# Side-chain changes in a minibinder against an AraC family regulator

The target was an AraC family transcriptional regulator from Xylanimonas, possibly a single domain of it. The binder was a helical, 66-residue miniprotein.

Target sequence: MSSTIDAQVRAVPAVHVASLTRTAPGYTGEEIGPVVEPMFTEAARLLEVAGVAVAGPPLAQYDPTEPGEAPARGVLVTVAFPVADTTTAVPGLDVQTLPAIDRAAVTVYRGGMDGVGEAWMAFMAWLEAEGHTPTPTAREVYVLPPQTPEDAWTTELVQPLA

Starting binder: SISLEVLKKIFAGSIPELLQMGVGFSEGKELFEEFVEENDLDEDMSESEIADMFLDFVREKLKERR

The target site combined a helix bearing Met121, Met124 and Glu128, a proline-rich loop leading to Arg73, and the stretches Tyr27–Glu31 and Pro134–Pro136. All structures and binding effects here were computed, not observed. Each variant was built on and compared with the incumbent, the best design at that point. Changed residues belong to the binder, and their contact partners to the target.

## Variant 1

The predicted verdict on Ala12 to Val, Gln20 to His and Phe25 to Met was greatly reduced binding. Ala12 had rested against Gly117 and Met121, Gln20 had hydrogen-bonded to the Glu66 backbone, and Phe25 had covered Met121, Met124 and Ala125. The variant could not be placed reliably, leaving the responsible change unidentified.

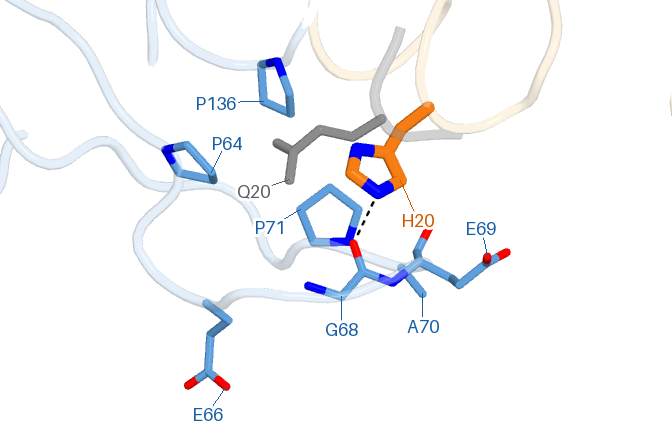
Gln20 to His near target Pro64, Glu66, Pro71 and Pro136, with the old side chain gray, the new one orange and target residues blue. Only one of the repeated predictions is pictured each time, with dashes for its possible hydrogen bonds; only those that persist from model to model count as bonds in the text.

## Variant 2

Introducing Phe25 to Arg, Ser26 to Ala and Ala51 to Leu was expected to make binding much weaker. No dependable complex emerged. Arginine put a charge where phenylalanine had met nonpolar side chains, alanine removed the hydroxyl with which Ser26 could bond to Glu128, and leucine enlarged a residue that had only grazed Thr28 and Arg73.

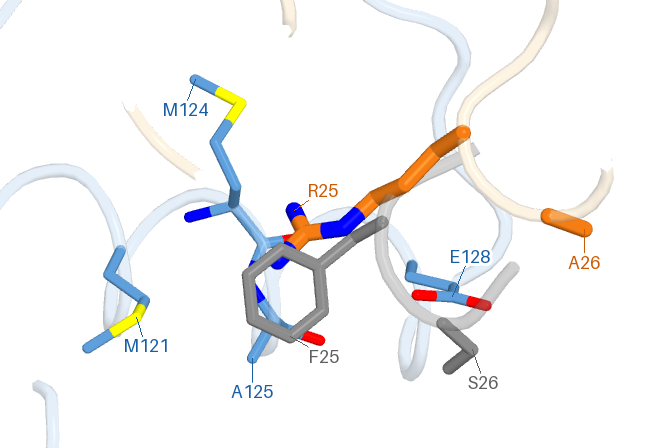
Phe25 to Arg and Ser26 to Ala beside target Met121, Met124, Ala125 and Glu128.

## Variant 3

When Gln20 to Leu, Ser48 to Glu and Asp52 to Tyr were introduced, predicted binding declined sharply. The binding geometry became uncertain. Leucine could not retain the bond to Glu66, glutamate placed a like charge where Ser48 had bonded to Glu31, and tyrosine could not replace the salt bridge from Asp52 to Arg73.

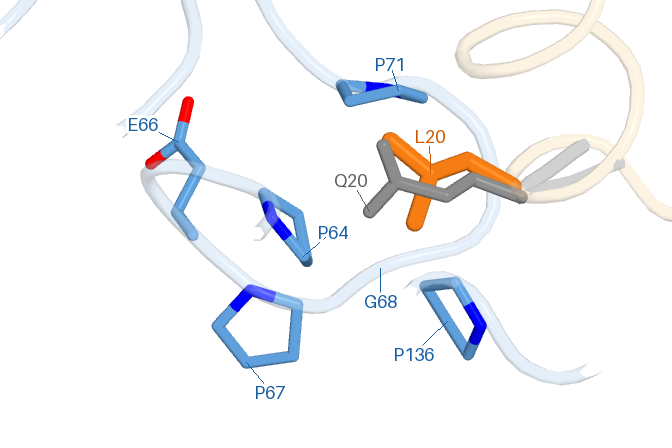
Gln20 to Leu, overlaid on the incumbent's pose, near target Pro64, Glu66, Pro71 and Pro136.

## Variant 4

The variant with Gly13 to Ala, Leu19 to Val and Gln20 to Leu was set against the incumbent, and its predicted binding was far superior. In the first helix, Ala13 lay against Tyr27 and Thr28, whereas glycine had only brushed Tyr27. Val19 extended contact from Pro134 to Thr135 and Pro136. Leu20 kept Pro136 but gave up Pro64, Pro71 and the Glu66 bond.

Nonpolar packing and alanine's greater helix propensity plausibly contributed, and Leu20 was evidently insufficient to explain variant 3. All three changes were carried forward.

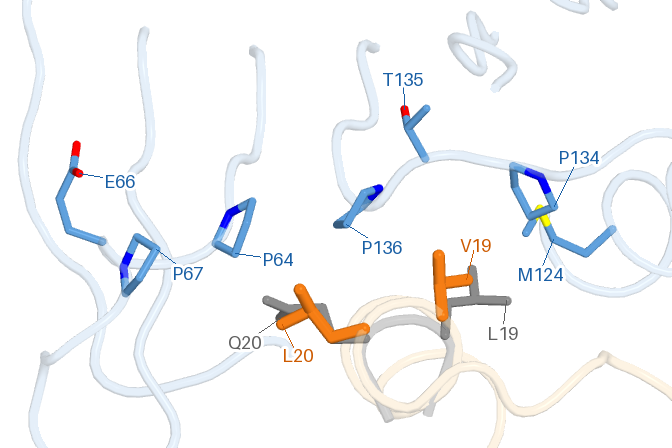
Gln20 to Leu and Leu19 to Val near target Pro64, Pro134, Thr135 and Pro136.

## Variant 5

For Phe25 to Ile with Asp52 to Pro, the computed verdict was reduced binding. Ile25, in the second helix, retained Met124 and Ala125 but no longer reached Met121. Pro52 touched Arg73 without forming a salt bridge and may also have strained the third helix.

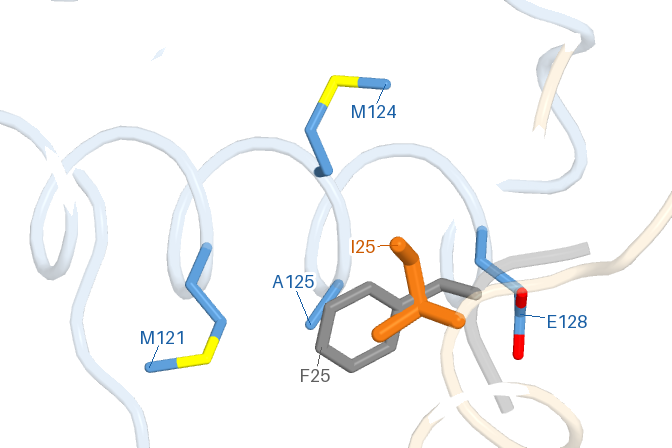
Phe25 to Ile beside target Met121, Met124, Ala125 and Glu128.

## Variant 6

Adding Ala13 to Lys and Glu17 to Tyr was predicted to weaken binding greatly. Both original residues had lain against Tyr27. Their larger replacements may have crowded it, but no trustworthy arrangement was available to confirm this.

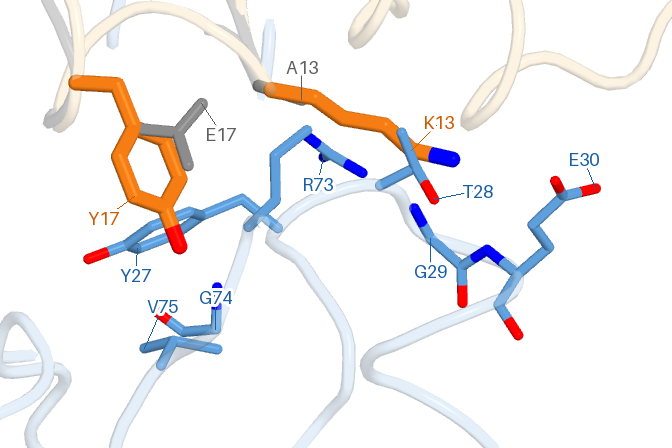
Glu17 to Tyr and Ala13 to Lys, overlaid on the incumbent's pose, near target Tyr27, Thr28 and Arg73.

## Variant 7

With Gly24 to Lys and Phe25 to Tyr in the incumbent, modelled binding improved. Tyr25 preserved the aromatic packing on Met121, Met124 and Ala125 and the backbone hydrogen bond to Glu128, though it no longer packed against that glutamate. Lys24, in a loop, only skimmed Glu128, as glycine had. Its charge might suit this acidic neighbour, but the contacts did not explain the gain. Both changes were retained.

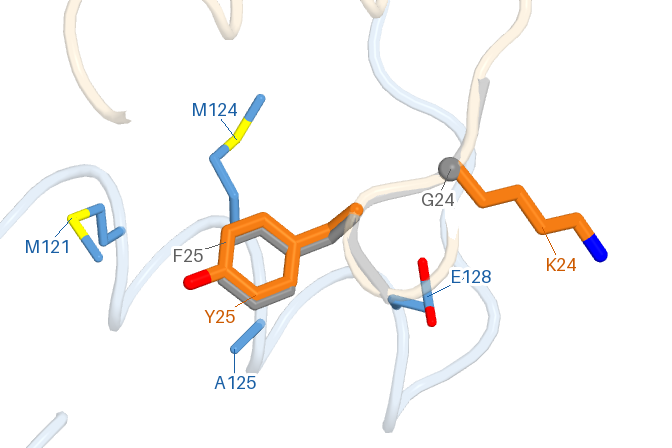
Phe25 to Tyr and Gly24 to Lys beside target Met121, Met124, Ala125 and Glu128.

## Variant 8

Against the incumbent, the variant with Ser14 to Gln and Arg59 to Glu had superior predicted binding. Arg59 had lacked a persistent partner, whereas Glu59 lay against Pro71 and formed a salt bridge with Arg73. Gln14 made only slight contact with Tyr27 and Thr28. Elsewhere, Glu17 gained a hydrogen bond to the Ala72 backbone, and Ala13 lost Thr28. Charge complementarity was the likeliest explanation, although it was not isolated. Both changes entered the incumbent.

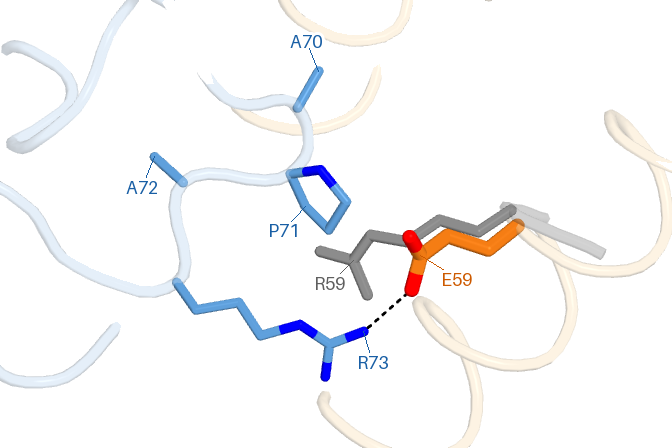
Arg59 to Glu beside target Ala70, Pro71, Ala72 and Arg73.

## Variant 9

The predicted verdict on Leu4 to Glu, Glu17 to Met and Ser48 to Ala was essentially unchanged binding. Position 4 remained outside the interface. Met17 contacted Tyr27 and Arg73 but lost the bonds to the Ala72 and Arg73 backbone, while Ala48 kept its backbone bond to Glu30. The lost side-chain bonds were apparently dispensable or compensated. The incumbent stayed.

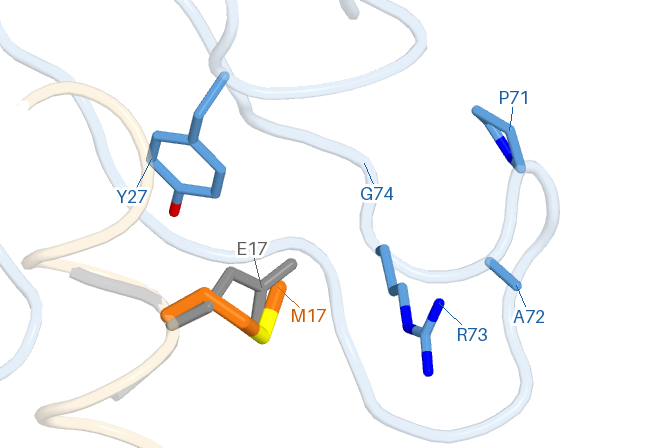
Glu17 to Met near target Tyr27, Pro71, Ala72 and Arg73.

## Variant 10

Introducing Ile15 to Leu, Tyr25 to Arg and Leu55 to Trp was expected to make binding far weaker. No reliable complex was obtained. Ile15 and Tyr25 had shared Met121 and Met124, so this nonpolar patch faced both a new shape and a new charge. Tryptophan also added bulk where Leu55 had met Pro71.

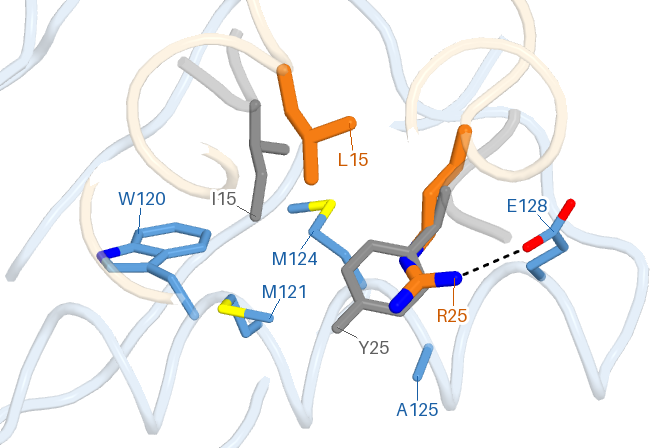
Tyr25 to Arg and Ile15 to Leu near target Trp120, Met121, Met124 and Glu128.

## Variant 11

When Ala12 to Ser and Ser48 to Ala were introduced, predicted binding held about steady. Ser12 fitted against Gly117 and Met121 as alanine had, probably because it is similarly small. Ala48 again lost the side-chain bond to Glu30 while keeping the backbone bond and contact with Glu31. Neither change was adopted.

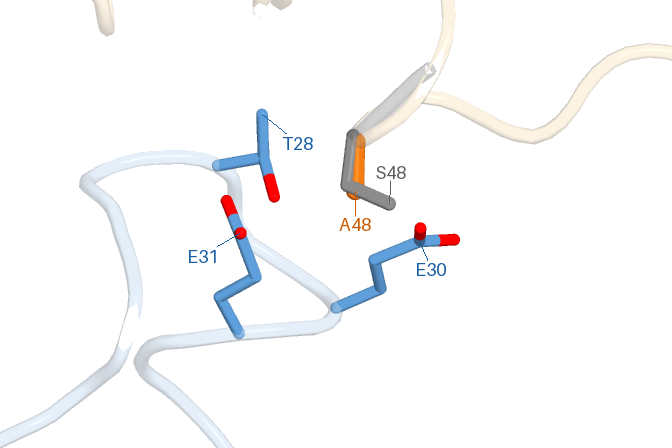
Ser48 to Ala beside target Thr28, Glu30 and Glu31.

## Variant 12

The variant with Tyr25 to Arg and Glu59 to Leu proved far inferior to the incumbent in computed binding. Its placement was uncertain, and the changes removed both the ring facing Met121 and a carboxylate paired with Arg73. Arg25 had now accompanied large predicted losses in variants 2, 10 and 12, which implicated it without isolating it.

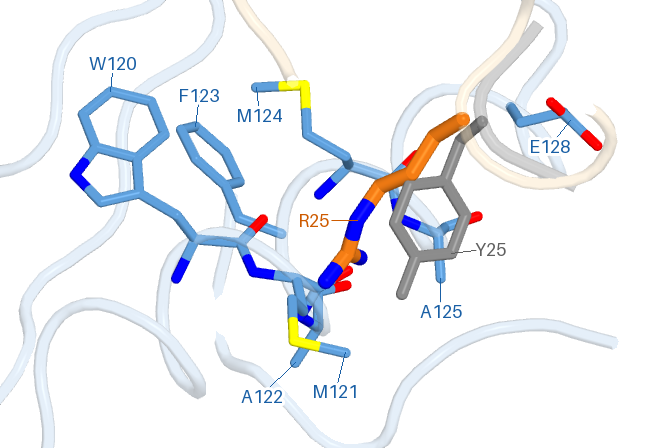
Tyr25 to Arg, overlaid on the incumbent's pose, near target Met121, Met124, Ala125 and Glu128.

## Variant 13

For Gln14 to Arg with Ala51 to Leu, the predicted verdict was greatly reduced binding. Both original residues had only grazed the target near Thr28, and the variant had no well-defined binding geometry. Leu51 also appeared in variant 2, suggesting limited room there, although Arg14 could have contributed.

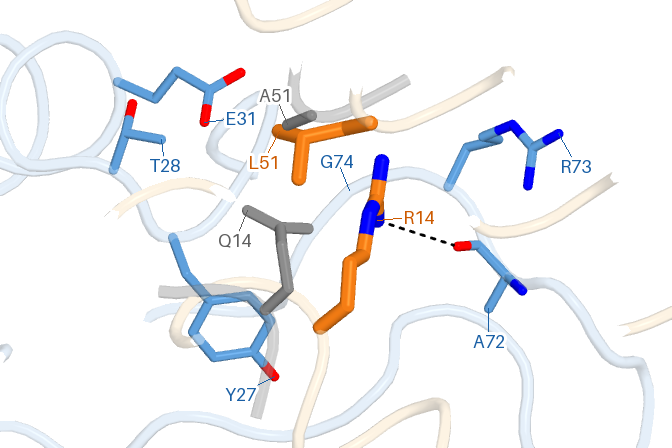
Gln14 to Arg and Ala51 to Leu near target Tyr27, Thr28 and Arg73.

## Variant 14

Adding Glu17 to Lys, Val19 to Pro and Glu59 to Tyr was predicted to weaken binding. Lys17 kept Tyr27 and the Ala72 bond but lost Pro71 and the Arg73 bond. Pro19 preserved valine's contacts, though proline can distort a helix. Tyr59 lay against Ala70 and Pro71, and both position 59 and Asp56 lost their salt bridges to Arg73. Poorer charge pairing was a plausible cause.

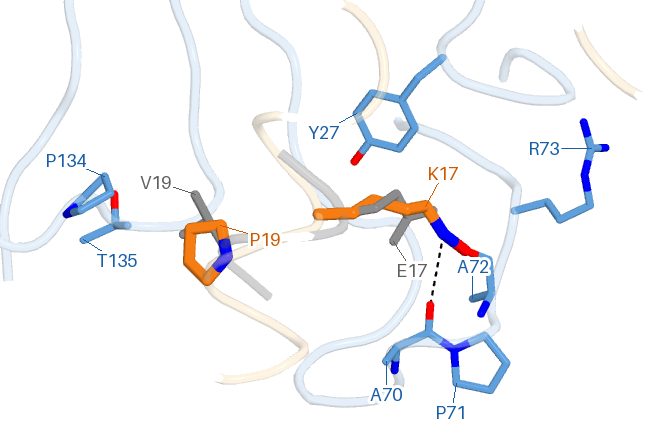
Glu17 to Lys and Val19 to Pro near target Tyr27, Ala72, Arg73 and Pro134.

## Variant 15

With Ala12 to Gly and Asp56 to Lys in the incumbent, modelled binding declined steeply. Gly12 lost Gly117 and scarcely reached Met121, while Lys56 found no stable partner in place of the Arg73 salt bridge. The bridge from Lys8 to Glu118 also disappeared. Lost packing and charge reversal could each have contributed.

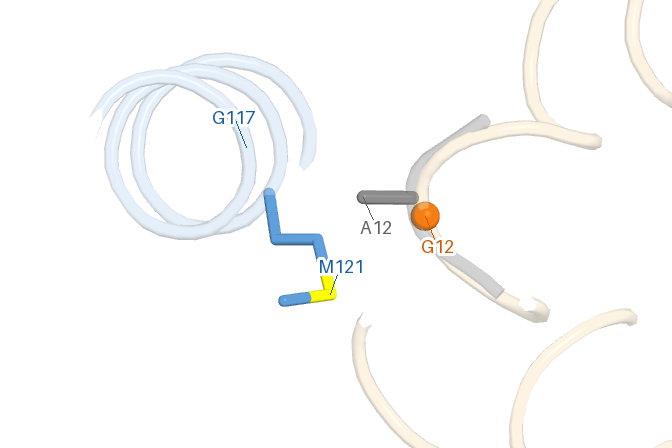
Ala12 to Gly beside target Gly117 and Met121.

## Variant 16

Set against the incumbent, the variant with Lys8 to Gln and Glu47 to Asp was about indistinguishable in predicted binding. Gln8 gave up the Glu118 salt bridge, suggesting that this pair mattered little. Asp47 reproduced the packing on Thr28 and Glu30, including the closeness of like charges. The incumbent was kept.

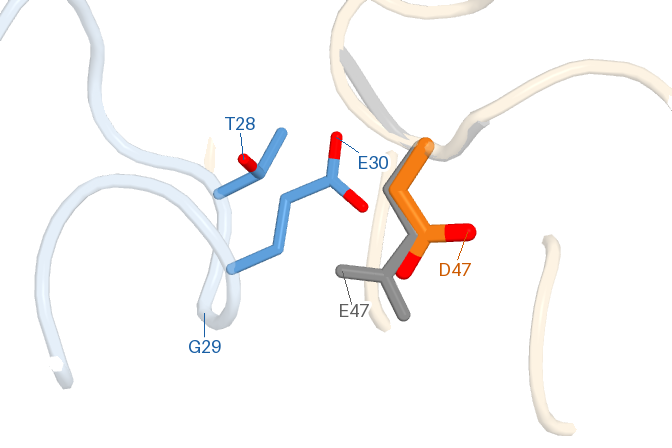
Glu47 to Asp beside target Thr28, Gly29 and Glu30.

## Variant 17

The computed verdict on Phe11 to Tyr, Glu47 to Arg and Ser48 to Gly was reduced binding. Tyr11 still rested on Met121, and Arg47 turned the like-charge pairing with Glu30 into a salt bridge. Gly48, however, lost the hydrogen bonds to Glu30 and most contact with Glu31. Since alanine had been tolerated there, glycine's flexibility was a reasonable suspect, although the other changes were not excluded.

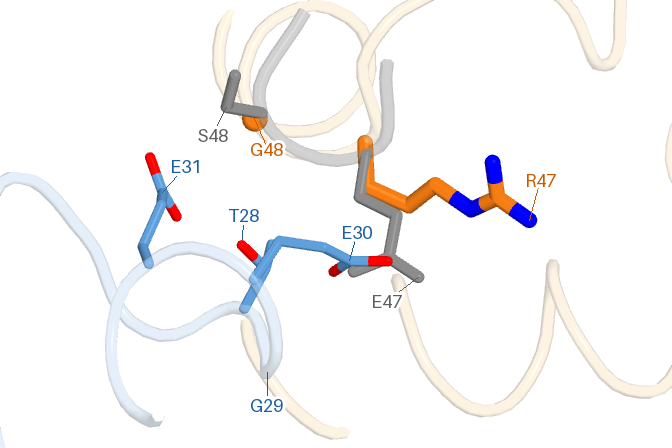
Glu47 to Arg and Ser48 to Gly beside target Thr28, Glu30 and Glu31.

## Final design

Variant 8 was the best overall, combining Ala13, Gln14, Val19, Leu20, Lys24, Tyr25 and Glu59. Its interface was modelled with confidence, and its predicted binding far exceeded that of the starting binder.

Final sequence: SISLEVLKKIFAAQIPELVLMGVKYSEGKELFEEFVEENDLDEDMSESEIADMFLDFVEEKLKERR

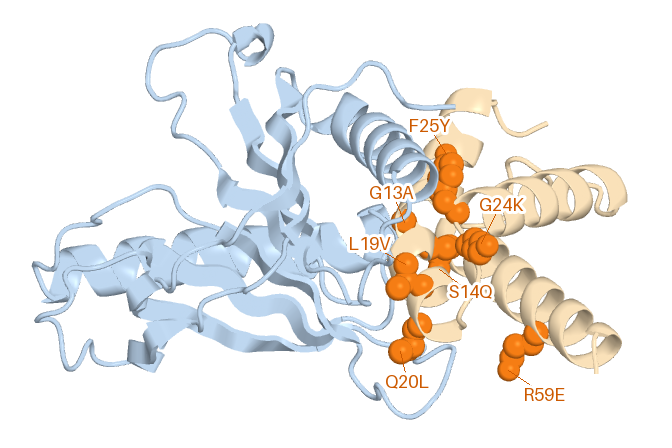
The final complex, with the target pale blue, the binder pale orange and side chains differing from the start as orange spheres.

## What the target wants from a binder

The predictions favored nonpolar cover of target Met121 and Met124 by binder Phe11, Ile15 and an aromatic residue at position 25, with Glu128 hydrogen-bonded by positions 25 and 26. They favored small residues at 12 (Ala or Ser) and 13 (Ala), facing target Gly117 and Tyr27 respectively, and Val19 and Leu20 against the proline-rich loops. Target Arg73 was best matched by the binder's acidic Asp52, Asp56 and Glu59. The side-chain bonds of binder Lys8, Glu17 and Ser48 appeared less important.

The predictions argued against nonaromatic residues at binder position 25, especially arginine, as well as leucine at 51, glycine at 12 or 48, proline at helical positions 19 or 52, and removal of the acids around target Arg73. Because every variant combined changes, these preferences remained inferences.